Substitutions in a minibinder against a DUF4360 domain-containing protein

The target is a DUF4360 domain-containing protein from Oligoflexales.

Target sequence: MKLLGTVASLLLASNLMAGVDVRFSGSCADQGDFDAQGADVEYFGLGLDLFGENKAECVITTTIPAKRGFTINVSDFKAEGFAQVEGSGFASMFVNHRFNGQTVRGVRDFTNKTGNLLVAQRAIGVSKCDSKVVLRTKLTTTARNADLFQDSAQSNTVRYKIRYVRCR

Starting minibinder sequence: MSREERERRREIKKEEMQEIVEIVLKTKDEISKLKSDEDIDEFADRKFSFIKPDLSDEDYEAVRDVAFRYIKHKAERALKENQ

Predicted starting complex, target first:
Amino acid sequence: MKLLGTVASLLLASNLMAGVDVRFSGSCADQGDFDAQGADVEYFGLGLDLFGENKAECVITTTIPAKRGFTINVSDFKAEGFAQVEGSGFASMFVNHRFNGQTVRGVRDFTNKTGNLLVAQRAIGVSKCDSKVVLRTKLTTTARNADLFQDSAQSNTVRYKIRYVRCR
Amino acid sequence: MSREERERRREIKKEEMQEIVEIVLKTKDEISKLKSDEDIDEFADRKFSFIKPDLSDEDYEAVRDVAFRYIKHKAERALKENQ
Repeated sequence: MKLLGTVASLLLASNLMAGVDVRFSGSCADQGDFDAQGADVEYFGLGLDLFGENKAECVITTTIPAKRGFTINVSDFKAEGFAQVEGSGFASMFVNHRFNGQTVRGVRDFTNKTGNLLVAQRAIGVSKCDSKVVLRTKLTTTARNADLFQDSAQSNTVRYKIRYVRCR
Repeated sequence: MSREERERRREIKKEEMQEIVEIVLKTKDEISKLKSDEDIDEFADRKFSFIKPDLSDEDYEAVRDVAFRYIKHKAERALKENQ
């Protein structure tokens, strides 16, 4: 992309996500990154694996620029993990968002046996017309007598959709 | 992170992750005797080399990196439990 000569055409296709600013703190401060393509935003490098630790927490602040005549719909959030649980141990993943300062109800998945974890939220928020979005997402992994693979597995993504929707 | 850095940072597939977990659980006693990073690396290569023909060099390296981290964790935990 960066080395291609046809910037205008590529910017139109990828510019649906142009100007998205993302800041990472907590477990993801050093290695956190994102990819925004089309309507999809995905995060990685979040530092949420637990191999002997009991807790990790990543805070992601995403600013989505306003577009005149449009609202911004943030939806279809998904965070995935896998836990190997020993004995009476457990693992969990919890996601909490603030959408333009408003708390979105938190979602958790919990397991006391070996298996997959999935946190999914179909609706996160819709902005007012002509307004930007500041989305603050906090992801918390916890474990006791368990190991949690989050960052290291290709199928264990953290993603959601952004759509610009014309105001009525 | 650049696209090149993200592509170098290979994530493993779910099936490969499950294989790592199964092998580590099956070989817990052997892992408890590993003393150094070099021993852990050699162990991981020995136990996972069977999947190498099915993977690119980069994908195999990703499996080996995750396996190394997980085995090292288990070896260190076994050392603490024996003290």

All structures and binding outcomes described here are computed predictions, not measurements.

1. L25N, in the binder's first helix, leaves predicted binding essentially unchanged. Leucine and asparagine both only graze target Q84, so there is probably little to lose. Binder R3 and R10 gain salt bridges to target D40 and E42 without evident benefit. The starting design remains the parent, the best design so far and the basis for the next candidate.

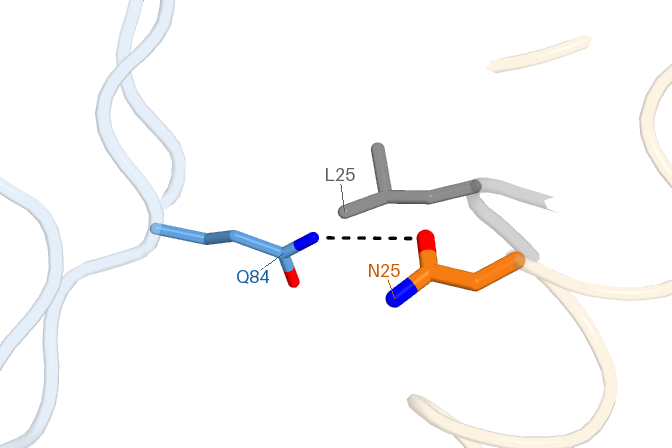
L25N beside target Q84, with the old side chain in gray, the new one in orange and target residues in blue. These views use one predicted model apiece and draw its polar contacts as dashes; the text goes by what most predictions agree on, which may be fewer bonds.

2. The candidate with V21L, Y70V and H73Y is predicted to bind worse and is dropped. In the parent, V21 lies against target Q84 and F149, while Y70 and H73, in helix 3, both contact target F51 and hydrogen-bond to D147. The candidate cannot be placed reliably, and no single substitution can be blamed.

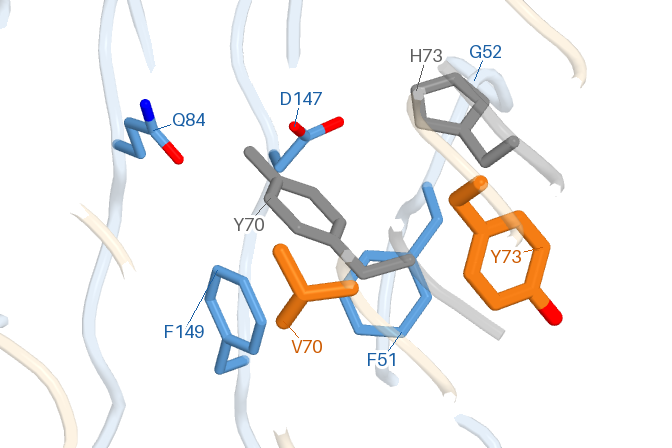
H73Y and Y70V with target F51, G52, Q84, D147 and F149.

3. With H73Y alone, predicted binding is about the same, and the parent stays. Tyrosine keeps the contact with target F51 and the hydrogen bond to D147, adding G52 but losing the bond to the F51 backbone. This tolerance suggests that the previous loss involved V21L, Y70V or the combination.

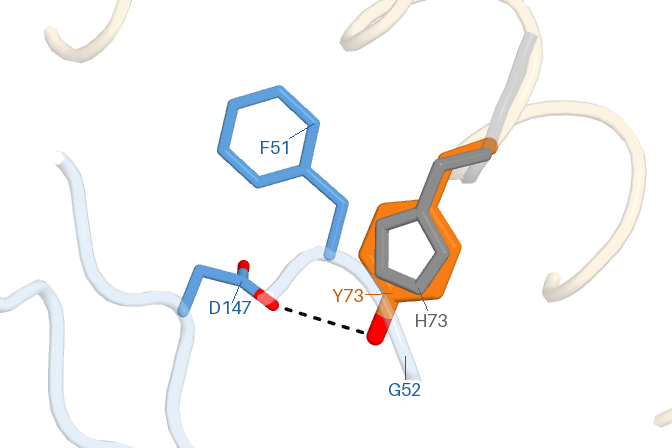
H73Y with target F51, G52 and D147.

4. Y70N reduces predicted binding and is discarded. The tyrosine ring rests against target F51 and F149 and hydrogen-bonds to D147. The candidate has no dependable pose, plausibly because asparagine is too short and polar to fill this aromatic patch.

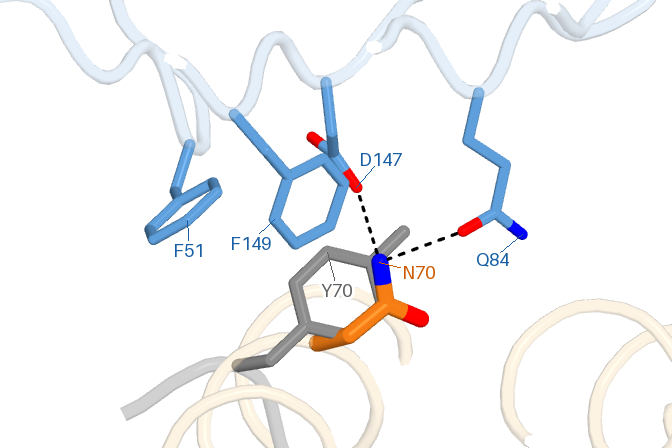
Y70N with target F51, Q84, D147 and F149.

5. K13F, in helix 1, is predicted to bind far better and becomes the parent. Lysine only brushes target Q154, whereas phenylalanine packs against Q154 and S155, suggesting that this loop welcomes a nonpolar neighbor. The pose also shifts, bringing binder R3 into a salt bridge with target D40 and binder R10 against N156 and R159, so the gain may not be wholly local.

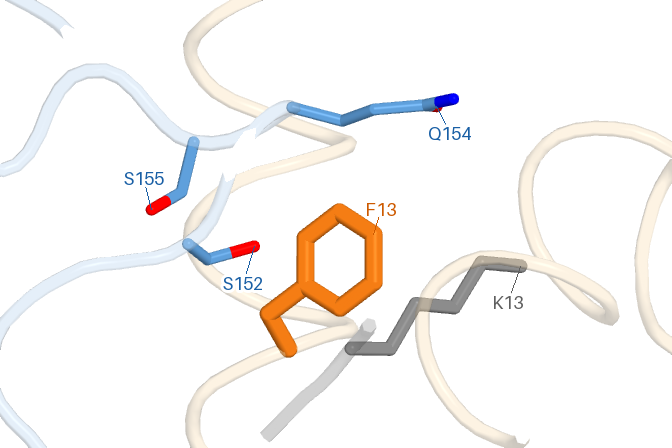
K13F with target S152, Q154 and S155.

6. M1P, M17I and Q18K together greatly improve predicted binding, and all are carried forward. Where methionine contacts target F149, I17 contacts both F82 and F149. Position 18 stays against target F82, and position 1 remains marginal near Q37. Better hydrophobic packing by isoleucine is a plausible explanation, though its effect is not isolated.

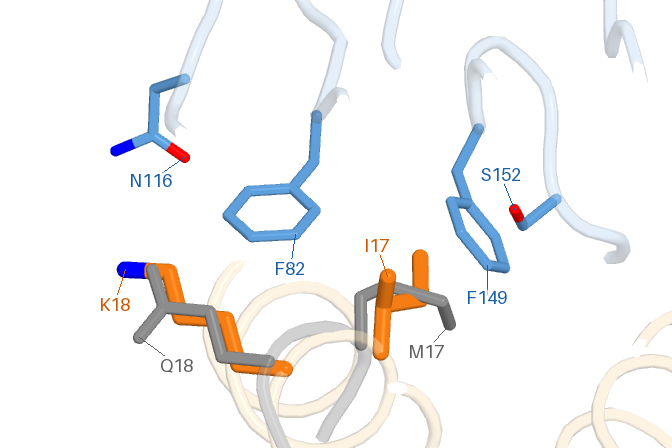
M17I and Q18K with target F82, N116, F149 and S152.

7. Combining R6F, F13Y, K18Q and K74Q gives a candidate predicted to bind far worse, so the parent stands. F6 gives up salt bridges to target D35 and E42 and a hydrogen bond to Q37. Q74 replaces salt bridges to target E86 and D147 with a hydrogen bond to D147. Y13 loses target A153, while Q18 still touches F82. Removing positive charge opposite these acidic patches is a likely cost.

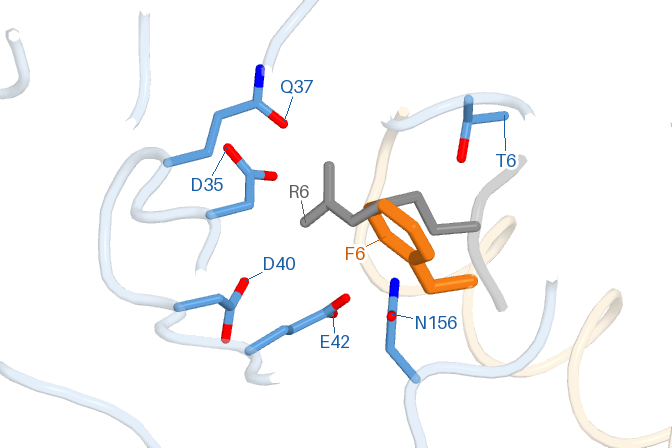
R6F with target T6, D35, Q37, D40, E42 and N156.

8. Predicted binding is reduced by P1L, R6M, K14R and Y70F, and none is kept. M6 cannot form arginine's salt bridges, and F70 retains the ring packing but loses hydrogen bonds to target Q84 and D147. R14 still pairs with target E80 but approaches the like-charged R159, while L1 stays peripheral. Lost polar contacts and added repulsion could both contribute.

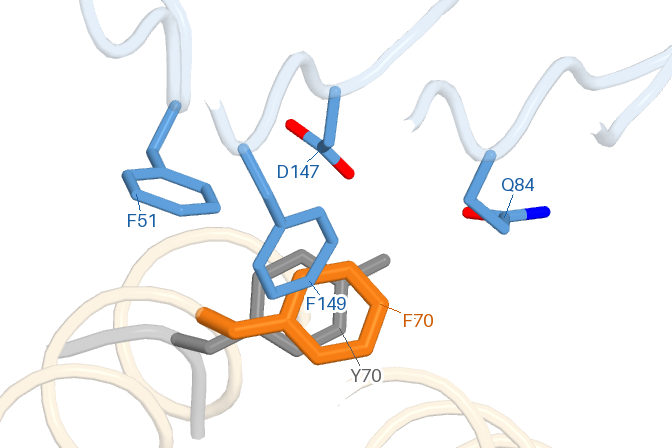
Y70F with target F51, Q84, D147 and F149.

9. R77K, in helix 3, makes no appreciable difference to predicted binding and is not adopted here. Both residues form a salt bridge with target E86, so either positive side chain appears to serve.

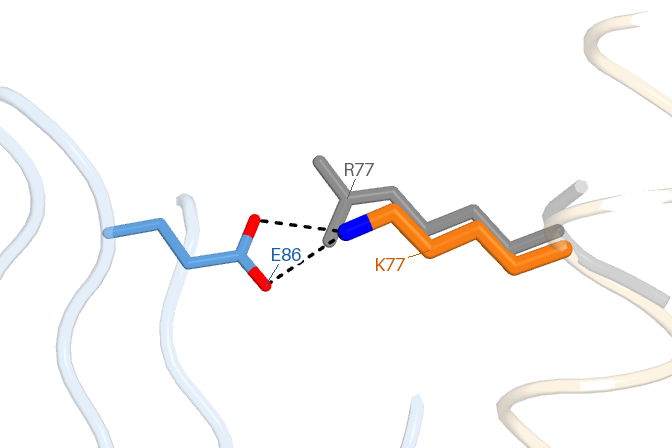
R77K with target E86.

10. Y70H is predicted to bind about as well as the parent, which is retained. Histidine still packs against target F51 and F149 and hydrogen-bonds to D147, although the bond to Q84 goes. Set beside Y70N, this suggests that the site suits an aromatic ring with a hydrogen-bonding group.

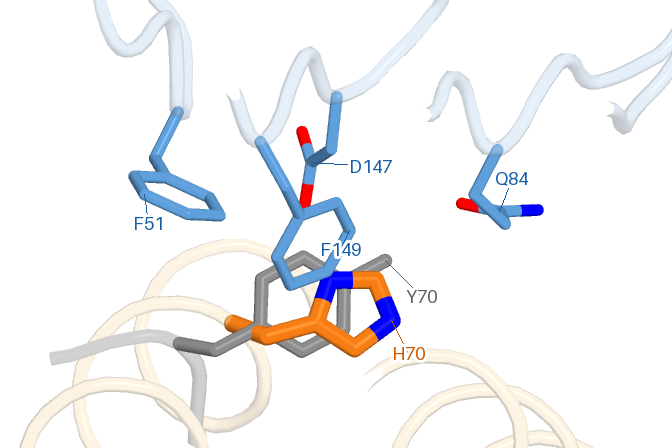
Y70H with target F51, Q84, D147 and F149.

11. The candidate carrying F13Y, K14Q, L25F and R69I is predicted to bind worse and is set aside. Y13 spreads along the target loop and hydrogen-bonds to S152. However, Q14 trades the salt bridge with target E80 for hydrogen bonds, I69 keeps target F51 but loses the salt bridge to D49, and F25 loses touch with Q84. These losses may outweigh the extra loop contacts.

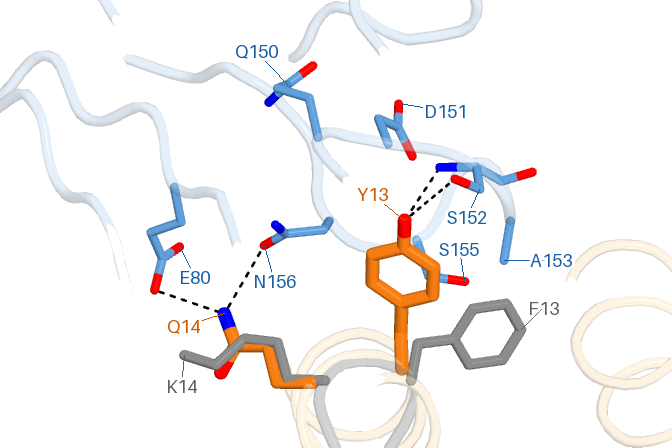
F13Y and K14Q with target E80, Q150, D151, S152, A153, S155 and N156.

12. With R6N, R10L, V66I and Y70N, predicted binding is greatly reduced, and the parent holds. No trustworthy pose emerges. The candidate removes both arginines that pair with target E42, enlarges a side chain resting on target F149 and S152, and repeats Y70N, which was unfavorable alone. Their separate shares are unknown.

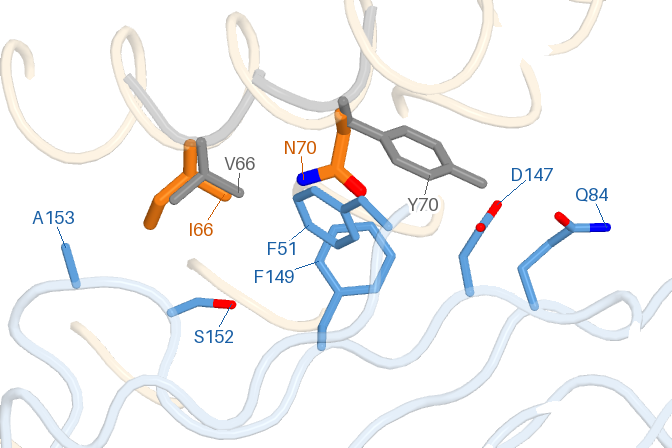
Y70N and V66I, overlaid on the parent's pose, with target F51, Q84, D147, F149, S152 and A153.

13. R3S, F13V, V66T and R77K improve predicted binding, and this candidate becomes the parent. S3 removes a positive charge near target K161 and hydrogen-bonds to D40. T66 keeps valine's packing and adds a hydrogen bond to the backbone of target A153. V13 still contacts target A153 and S155, so an aromatic ring seems unnecessary there, and K77 keeps the salt bridge to E86. Binder E7 also gains a salt bridge to target R159, and binder R9 a bond to the Q154 backbone. Less repulsion and the new polar contacts may share the credit.

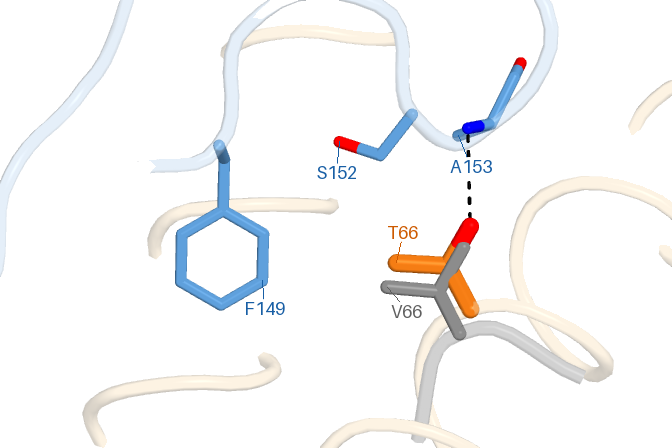
V66T with target F149, S152 and A153.

14. P1W, V21K, R69L and K74H yield a candidate predicted to bind much worse, which is not pursued. Its placement is uncertain, so only the parent's contacts offer clues. V21K puts a charge where valine sits against target F82, Q84 and F149, while R69L and K74H remove the charged partners of target D49, E86 and D147. P1 has little contact to lose.

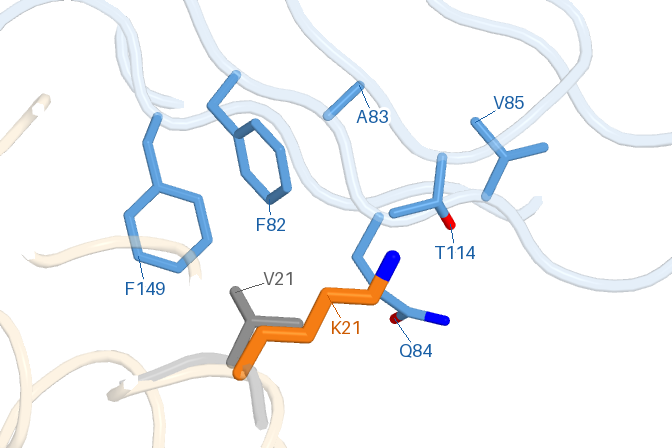
V21K, overlaid on the parent's pose, with target F82, A83, Q84, V85, T114 and F149.

15. Predicted binding falls sharply with E7Q, R10W and K14N, leaving the parent in place. Q7 keeps only a hydrogen bond to target R159, W10 loses the salt bridge to E42 and the bond to the N156 backbone, and N14 no longer pairs with E80. Some like-charge pairings disappear too, but that relief apparently fails to offset the loss of helix 1's salt bridges.

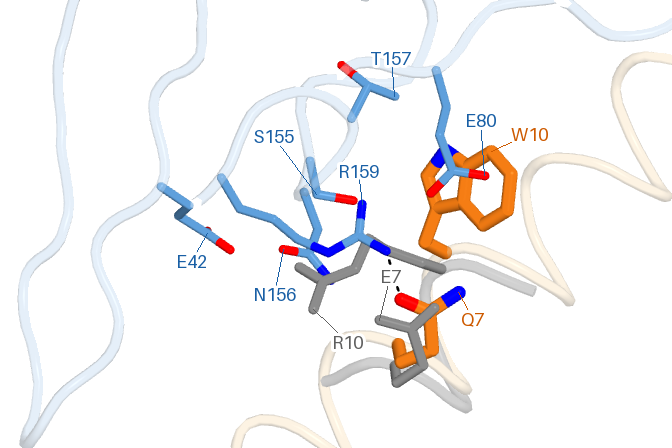
R10W and E7Q with target E42, E80, S155, N156, T157 and R159.

16. The candidate with R6Q, V13E, H73Y and K77R is predicted to bind worse and is dropped. Q6 exchanges the salt bridge to target E42 for a hydrogen bond to N156, and E13 bonds to target S152 but loses A153. Binder S3, E7 and R9 also lose polar contacts. Y73 and R77 keep their main partners, and the same exchanges were neutral alone in earlier parents, which points toward positions 6 and 13.

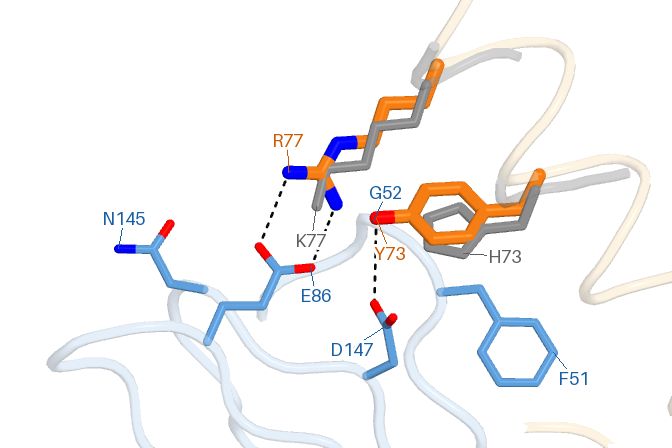
H73Y and K77R with target F51, G52, E86, N145 and D147.

17. E58S, in helix 3, leaves predicted binding roughly unchanged, and the parent is kept. Glutamate only skims target Q154 and serine makes no lasting contact, so this position probably contributes little.

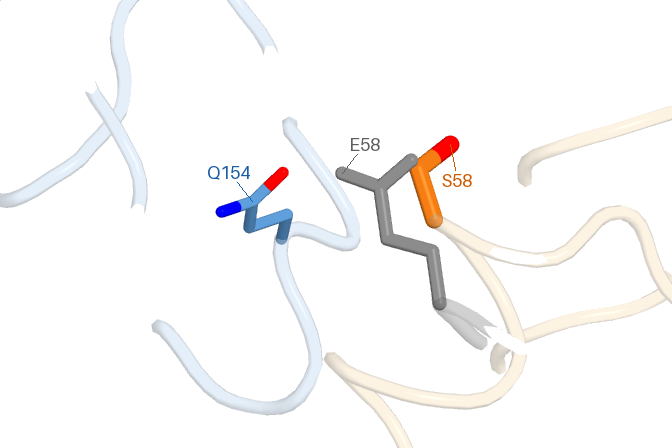
E58S beside target Q154.

The best design is candidate 13, which is predicted to bind far better than the start and has a confidently modelled interface. It carries M1P, R3S, K13V, M17I, Q18K, V66T and R77K.

Final sequence: PSSEERERRREIVKEEIKEIVEIVLKTKDEISKLKSDEDIDEFADRKFSFIKPDLSDEDYEAVRDTAFRYIKHKAEKALKENQ

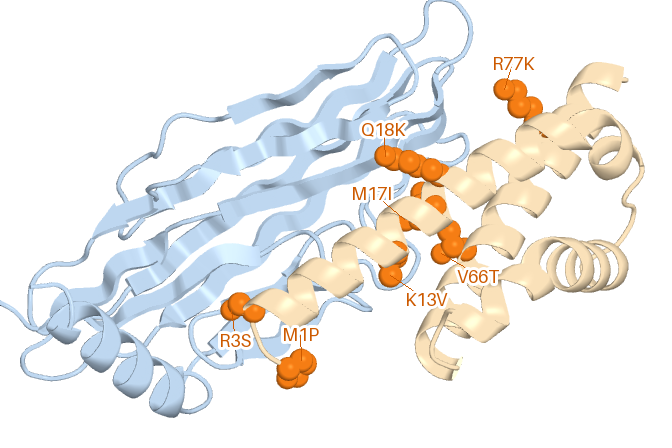
The final complex, with the target in pale blue, the binder in pale orange and side chains that differ from the start as orange spheres.

The predictions favor a binder that covers target F51, F82 and F149 with hydrophobic and aromatic side chains: isoleucine at 17, valine at 21, and tyrosine or histidine at 70 and 73, where the rings also hydrogen-bond to target D147. Along the target loop from S152 to S155, they favor phenylalanine or valine at binder position 13 and threonine at 66, whose hydroxyl suits the loop's backbone.

Around this core, they favor complementary charge: binder R6 and R10 for target E42, K14 for E80, R69 for D49, K74 for E86 and D147, lysine or arginine at 77 for E86, and E7 for R159. Serine suits binder position 3, near target D40 and K161, while 25 and 58 tolerate the small polar residues tried. The predictions argue against asparagine at 70, charge at 13 or 21, and neutralizing the salt-bridging residues, although most of these warnings rest on candidates with several substitutions at once.